Scientist: The target is RNA polymerase subunit sigma-24 from candidate phyla bacteria.

Target sequence: MKLNKDQVGELWDEITPKLYGYLFNTLHDWSVADDILQTSWLKAIEALPNFKERNGGFSAWIFSIARNEMRMYWRKNNRQVEFDYNLHDISFKDEINEEMQFVEQLIKKLEKEDRELIRLRYIADLSFKDMTKILNINQVTLRVKIHRALGHARSIIKTQMYE

Starting minibinder: MSKLEIMIELVVEAGKNQRFLLQIFIPRLLGHSVEEVEKAFEKLKKRLREKGLSVSSADSALKSWKKNKKIFDERLEKSRKKLLEEISD

The predicted pose of the binder on its target:
Amino acid sequence: MKLNKDQVGELWDEITPKLYGYLFNTLHDWSVADDILQTSWLKAIEALPNFKERNGGFSAWIFSIARNEMRMYWRKNNRQVEFDYNLHDISFKDEINEEMQFVEQLIKKLEKEDRELIRLRYIADLSFKDMTKILNINQVTLRVKIHRALGHARSIIKTQMYE
Amino acid sequence: MSKLEIMIELVVEAGKNQRFLLQIFIPRLLGHSVEEVEKAFEKLKKRLREKGLSVSSADSALKSWKKNKKIFDERLEKSRKKLLEEISD
């Protein structure tokens, strides 16, 4: 399959706001997110002649490439994935106070799987179909895991926001 | 349930602690359009008023989100141009 410049631009506009949001919310670094976004798109375009729809649509494919690029970035820089997610989120909030930092640290008590499911479903806006292909799990299992991840998040919030 | 509706439900459930949840959710909405987020915040404020809760945190959060959304969109457009230039060769 070959795409011209206009077709790449259309796919970019459809996919990349959510992909970039996912990358930034995972990495908490604009410059690193920018670099991974570019690398992932270039790799996807270079591999496009050999792209086969057996593992899902183009969106799922690019997200899979980007997730691999993030894993390589963390491995190269000796960073802990769980730790980096919560500590770097502060960069959005110039007026963040100590109470906000406390709440975010409590939210990191969610298991890594629960956080990733929430990011892919609710930050990246991926369909269940796309997520099954990215995560290699069936849709019934995915729906159950997402429901439980949201339930766990509510439980943590309710407990930590004692009234 | 849509992602924005889940945010609304959780923020309303948090009651007087709503500002903390808003600060957590706001950066995660940057991939959504301004129109979508504005509509979600109008629904949120309606629900908050129905429960007798203040809407001031929601107003402040949306204002902050719009400032960050501008930066997000500017970086995204720069990245788009960079990619399209590289594939033109």
């Amino acid at each position: 399959m070959k795409l011209n410049k206009d077709q790449v631009g259309e796919l970019w506009d459809e996919i990349t706001p959510k992909l970039y949001g996912y990358l930034f919310n995972t990495l908490h670094d604009w410059s690193v997110a920018d670099d991974i976004l570019q690398t992932s798109w270039l790799k996807a375009i270079e591999a496009l002649p050999n792209f086969k729809e057996r593992n899902g649509g183009f969106s799922a494919w690019i997200f899979s490439i980007a997730r691999n690029e993030m894993r390589m970035y963390w491995r190269k820089n000796n960073r802990q994935v769980e730790f980096d997610y919560n500590l770097h989120d502060i960069s959005f909030k110039d007026e963040i106070n100590e109470e906000m930092q406390f709440v975010e640290q409590l939210i990191k008590k969610l298991e890594k799987e629960d956080r990733e499911l929430i990011r892919l479903r609710y930050i990246a806006d991926l369909s269940f179909k796309d997520m099954t292909k990215i995560l290699n799990i069936n849709q019934v299992t995915l729906r159950v895991k997402i429901h439980r991840a949201l339930g766990h998040a509510r439980s943590i919030i309710k407990t930590q926001m004692y009234e | 349930m849509s992602k924005l509706e889940i945010m609304i439900e959780l923020v309303v459930e948090a009651g007087k602690n709503q500002r903390f949840l808003l600060q957590i959710f706001i950066p995660r909405l940057l991939g959504h359009s301004v129109e979508e987020v504005e509509k979600a915040f109008e629904k949120l404020k309606k629900r908050l008023r129905e429960k007798g809760l203040s809407v001031s945190s929601a107003d402040s959060a949306l204002k902050s989100w719009k400032k960050n959304k501008k930066i997000f969109d500017e970086r995204l457009e720069k990245s788009r141009k960079k990619l399209l230039e590289e594939i033109s060769d």

Every structure here, and every gain, loss or tie, is computed rather than measured.

The first candidate changes binder Arg75 to Trp and Leu76 to Val. Arg75 hydrogen-bonds to target Tyr20 and pairs with Asp34; Leu76 sits against target Trp12, Thr16, Pro17 and Tyr20. Is affinity enhanced over the start?

Colleague: No, predicted affinity is greatly diminished. Trp75 makes neither polar bond, and Val76 reaches only target Tyr20. Lost charge pairing and a shorter side chain probably both contribute.

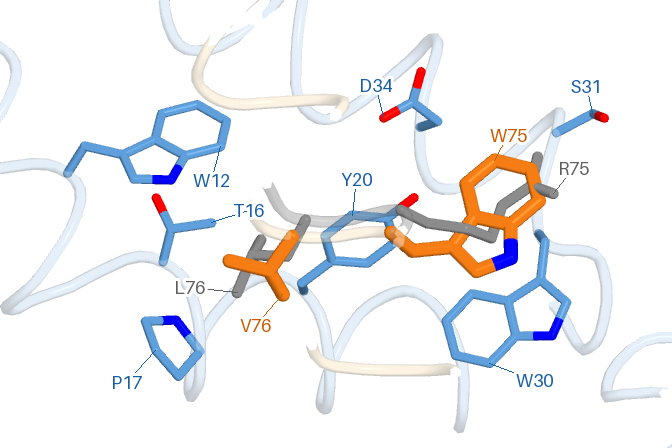
Arg75 to Trp and Leu76 to Val, old side chains gray and new orange, with target Trp12, Tyr20, Trp30 and Asp34 in blue. Throughout, dashed lines are the polar contacts of just the one model drawn; a bond that most other predictions lack is treated as absent in the text.

Scientist: Binder Arg19 pairs with target Glu99, while binder Arg80 engages target Gly9, Trp12 and Asp13. Is binding up, down or flat after Arg19 to Trp and Arg80 to Ile?

Colleague: Sharply down, by prediction. The candidate cannot be placed reliably, so its contacts are unknown. Removing the acidic residues' positive partners is a plausible cause.

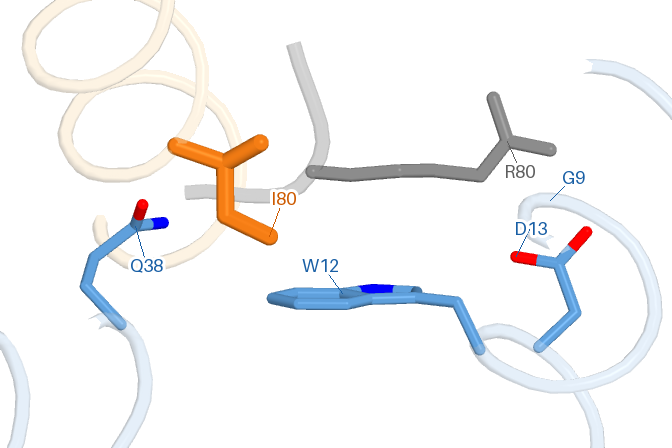
Arg80 to Ile, overlaid on the earlier pose, near target Gly9, Trp12 and Asp13.

Scientist: What do Leu76 to Phe and Glu86 to Ala do to the interaction? The leucine lies between target Trp12 and Tyr20, the glutamate against target Leu42.

Colleague: They are predicted to loosen it. Phe76 keeps the same neighbours, while Ala86 only grazes target Leu42. The ring may fit less well, or the alanine may be too short.

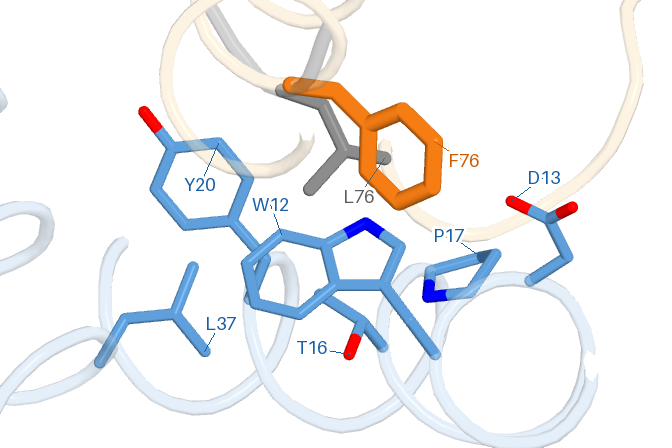
Leu76 to Phe among target Trp12, Thr16, Pro17 and Tyr20.

Scientist: Binder Phe72 covers target Pro17, Tyr20, Gly21 and Trp30; binder Ser79 meets target Trp12 and Gln38. Do Phe72 to Arg and Ser79 to Ala compromise binding?

Colleague: Yes, in the model they do. Arg72 hydrogen-bonds to target Pro17's backbone but leaves Gly21, Ala79 loses a bond to target Gln38, and binder Leu76 loses some packing. This largely nonpolar patch may favor a ring over a charge.

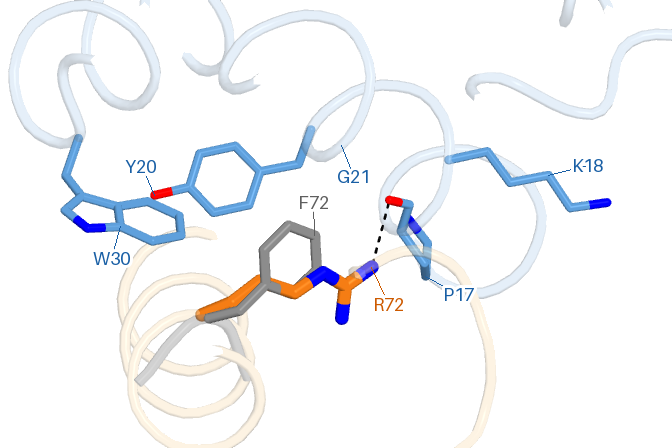
Phe72 to Arg beside target Pro17, Tyr20, Gly21 and Trp30.

Scientist: Suppose the design acquires Lys3 to Arg and Ser64 to Lys. Lys3 touches target Arg121 and Tyr122 and pairs with Asp125; Ser64 has no lasting partner. Which way would binding move?

Colleague: Upward, the prediction says, making this the best design so far. Arg3 keeps those contacts, despite the like charge of target Arg121, and Lys64 finds no steady partner. The contacts don't explain the gain.

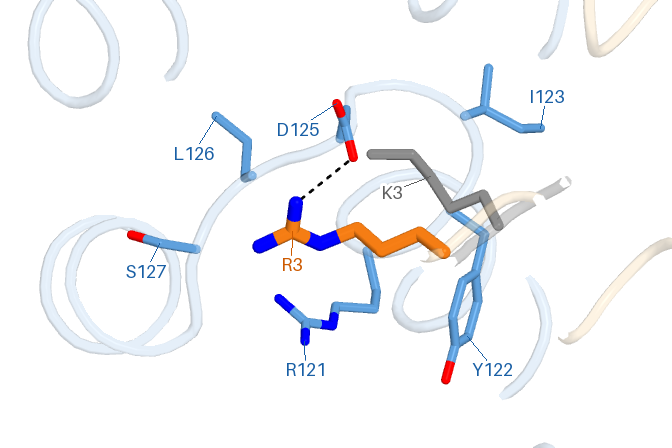
Lys3 to Arg near target Arg121, Tyr122 and Asp125.

Scientist: Building on that, do Asn17 to Met and Ile24 to Asp enhance affinity? Asn17 bonds to target Met161's backbone, and Ile24 rests on target Val103 and Ile107.

Colleague: No, computed affinity is diminished. Met17 touches target Phe102 and Met161 without the hydrogen bond, and Asp24 scarcely reaches target Ile107. A carboxylate probably suits that greasy surface poorly.

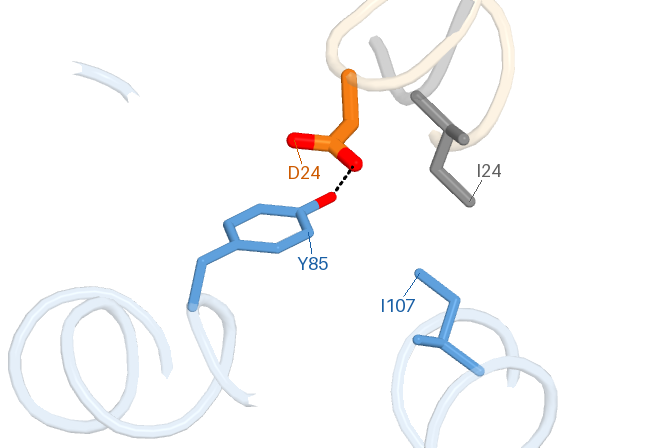
Ile24 to Asp near target Tyr85 and Ile107, with the old binder overlaid on the new pose.

Scientist: Binder Leu21 leans on target Ile157, and binder Glu86 on target Leu42. Up, down or flat after Leu21 to His and Glu86 to Lys?

Colleague: Down, as modelled. Both keep their partners, but binder Asn17 and Phe20 lose interactions with target Met161. Polar histidine may unsettle this hydrophobic cluster, though the charge reversal could also matter.

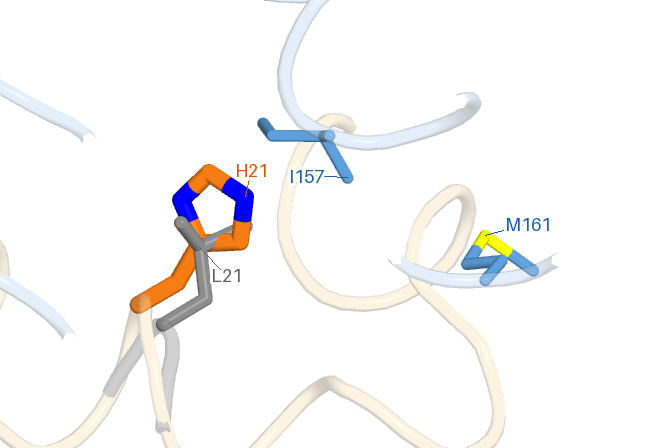
Leu21 to His beside target Ile157 and Met161.

Scientist: What happens to the interaction with Arg3 to Leu and Lys64 to Glu? Arg3 sits by target Arg121, Tyr122 and Asp125, while Lys64 lacks a regular contact.

Colleague: It is predicted to tighten, and both mutations carry forward. Leu3 keeps only target Tyr122, Glu64 hydrogen-bonds to target Asn97, and binder Arg28 gains a salt bridge to target Glu104. Relieving repulsion from target Arg121 may help, but neither mutation is tested alone.

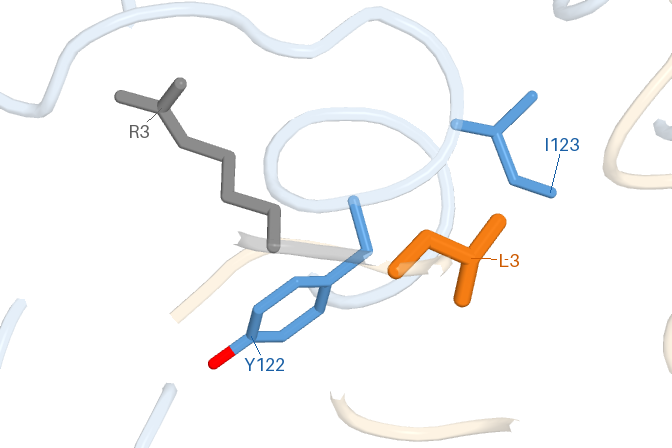
Arg3 to Leu near target Tyr122 and Ile123, with the old binder overlaid on the new pose.

Scientist: Do Glu13 to Lys and Pro27 to Phe compromise that design's binding? Glu13 pairs with target Lys158 and touches Tyr162; Pro27 meets target Asn25 and Met100.

Colleague: No, predicted binding matches it, so the best design so far stays. The salt bridge and Met100 contact disappear, suggesting they are dispensable, while contact with target Tyr162 and the backbone bond to Asn25 persist.

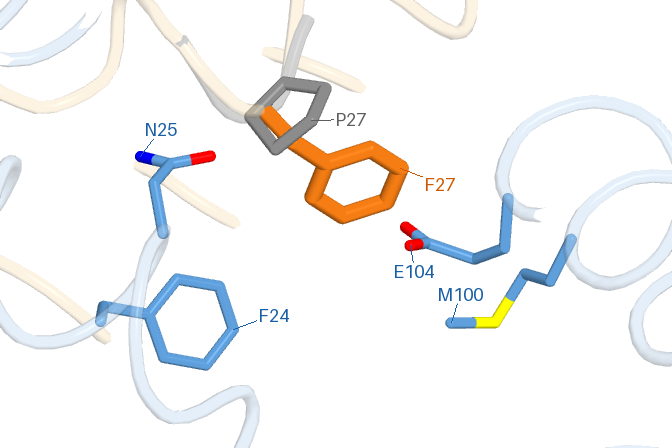
Pro27 to Phe near target Phe24, Asn25 and Met100.

Scientist: Binder Gln23 touches target Glu99, and binder Glu64 bonds to target Asn97. With Gln23 to Ala and Glu64 to Gln, where would binding move?

Colleague: Probably nowhere; the prediction is flat, and neither is kept. Ala23 just brushes target Glu99 and Val103, and Gln64 skims target Met100. The Asn97 bond therefore seems unnecessary.

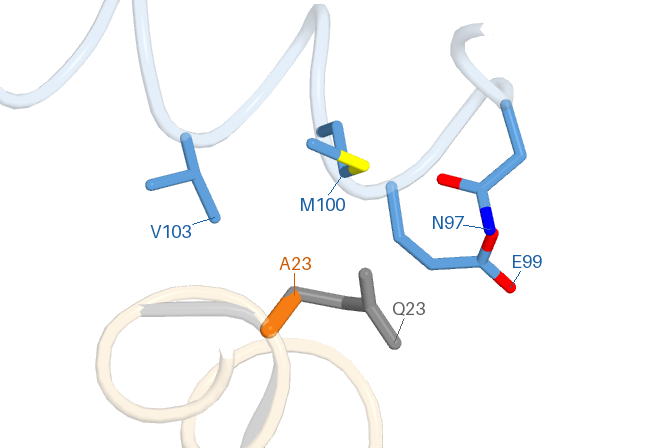
Gln23 to Ala near target Glu99, Met100 and Val103.

Scientist: Is affinity enhanced by Arg19 to Tyr and Arg28 to Trp? These arginines pair with target Glu99 and Glu104, respectively.

Colleague: No, expected affinity is comparable, so both arginines stay. Tyr19 hardly reaches target Glu99, while Trp28 lies against target Ile107, Ile118 and Ile123. Hydrophobic contact may offset the lost salt bridges.

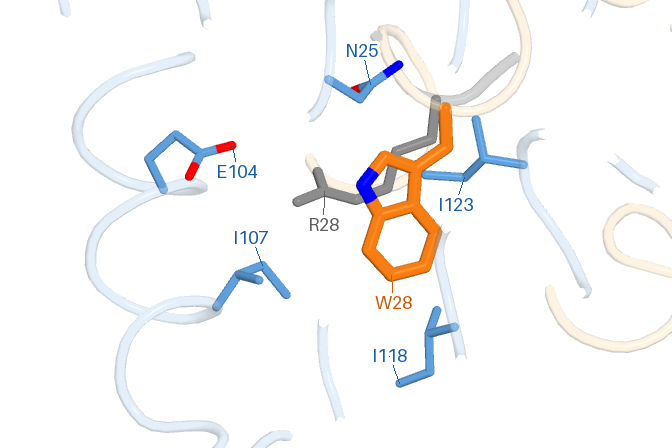
Arg28 to Trp among target Glu104, Ile107, Ile118 and Ile123.

Scientist: Binder Ser79 meets target Trp12 and Gln38; binder Ile87 meets target Val8 and Ile45. Up, down or flat after Ser79 to Lys and Ile87 to Leu?

Colleague: Flat, by prediction, and neither carries forward. Lys79 trades target Gln38 for Asp34, and Leu87 adds target Lys5. Leucine probably fills the same hydrophobic role as isoleucine.

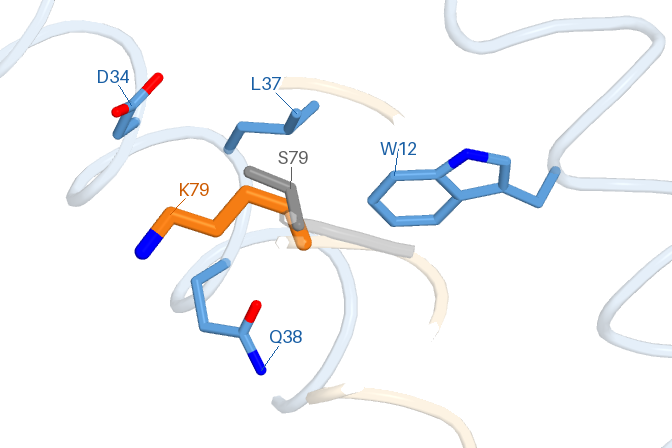
Ser79 to Lys near target Trp12, Asp34 and Gln38.

Scientist: How do Ile6 to Leu and Leu84 to Phe affect the interaction? Ile6 touches target Tyr122, and Leu84 target Lys5 and Val8.

Colleague: The modelled interaction holds, leaving the best design so far unchanged. Leu6 shifts to target Leu150, and Phe84 adds target Gly9. Both sites seem to tolerate another hydrophobic shape.

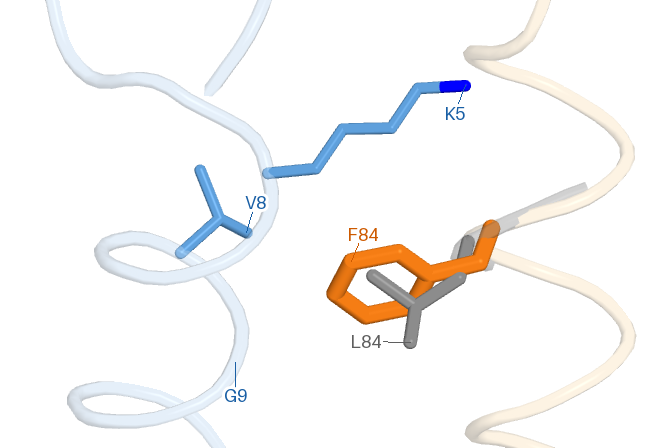
Leu84 to Phe beside target Lys5, Val8 and Gly9.

Scientist: Do His32 to Trp and Ser79 to Leu compromise binding? The histidine rests on target Lys18, the serine by target Trp12 and Gln38.

Colleague: No, the candidate is predicted to match the best design so far, without replacing it. Trp32 adds target Asp125, and Leu79 touches target Trp12 and Asp34. Losses elsewhere may cancel any benefit from the added bulk.

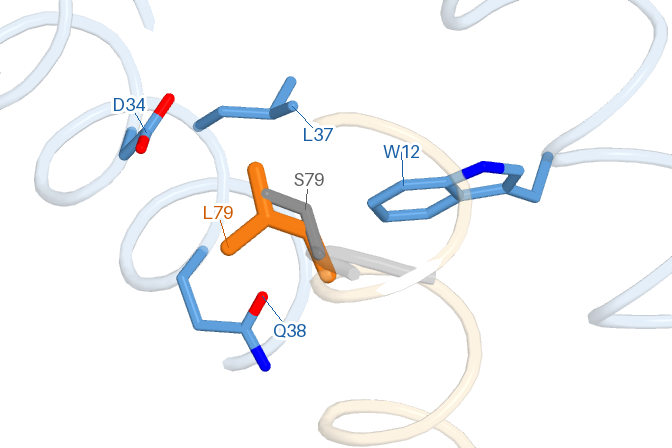
Ser79 to Leu near target Trp12, Asp34 and Gln38.

Scientist: Imagine Arg75 to Glu and Ile87 to Asp. Arg75 lies on target Tyr20 and Trp30 and pairs with Asp34; Ile87 touches target Val8 and Ile45. Which direction would binding take?

Colleague: Downward, according to the prediction. Glu75 retains only target Tyr20, and Asp87 has no stable partner. Likely causes are repulsion from target Asp34 and a charge facing a nonpolar patch.

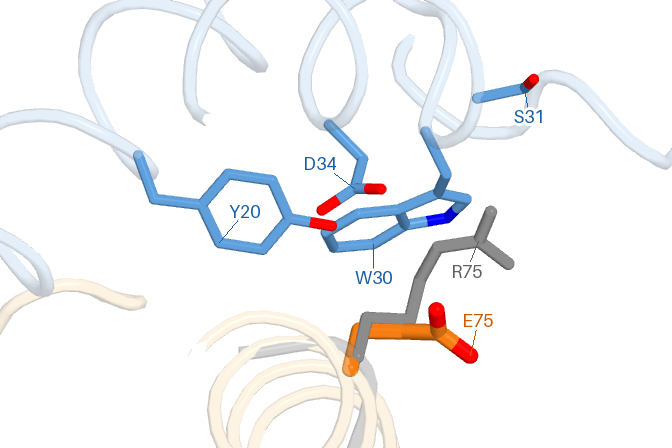
Arg75 to Glu near target Tyr20, Trp30 and Asp34.

Scientist: Which design is best overall?

Colleague: The one that differs from the start by Lys3 to Leu and Ser64 to Glu. Its predicted binding is far better, with a confidently modelled interface.

Final sequence: MSLLEIMIELVVEAGKNQRFLLQIFIPRLLGHSVEEVEKAFEKLKKRLREKGLSVSSADSALKEWKKNKKIFDERLEKSRKKLLEEISD

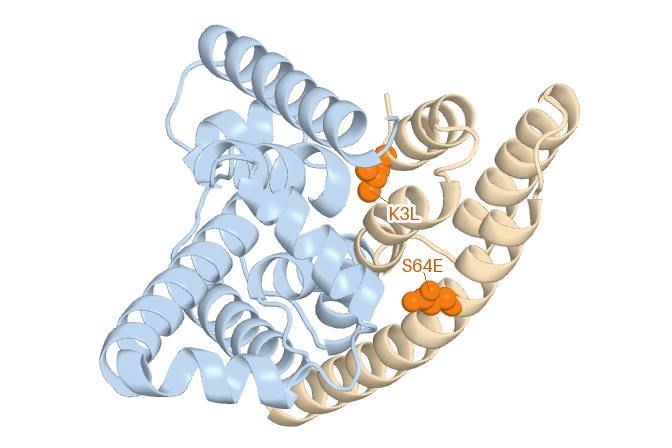
The final complex, target pale blue and binder pale orange, with binder Leu3 and Glu64 as orange spheres.

Scientist: What does this target want from a binder?

Colleague: Mutations come in pairs here, so each position's preference is an inference. On the binder's fourth helix, the predictions favor aromatic Phe72 and medium-sized Leu76 against the target surface around Pro17 and Tyr20. They also favor positive Arg75 and Arg80 opposite target Asp34 and Asp13, and isoleucine or leucine at binder position 87.

On the second helix, they favor hydrophobic Leu21 and Ile24 against target Val103, Ile107 and Ile157. Leucine at binder position 3, beside target Tyr122, does well with glutamate or glutamine at 64. Binder positions 13, 27, 28 and 32 appear more permissive.

The predictions argue against putting polar or charged groups on the hydrophobic patches, resizing binder Leu76, or removing the positive charges at binder positions 75 and 80.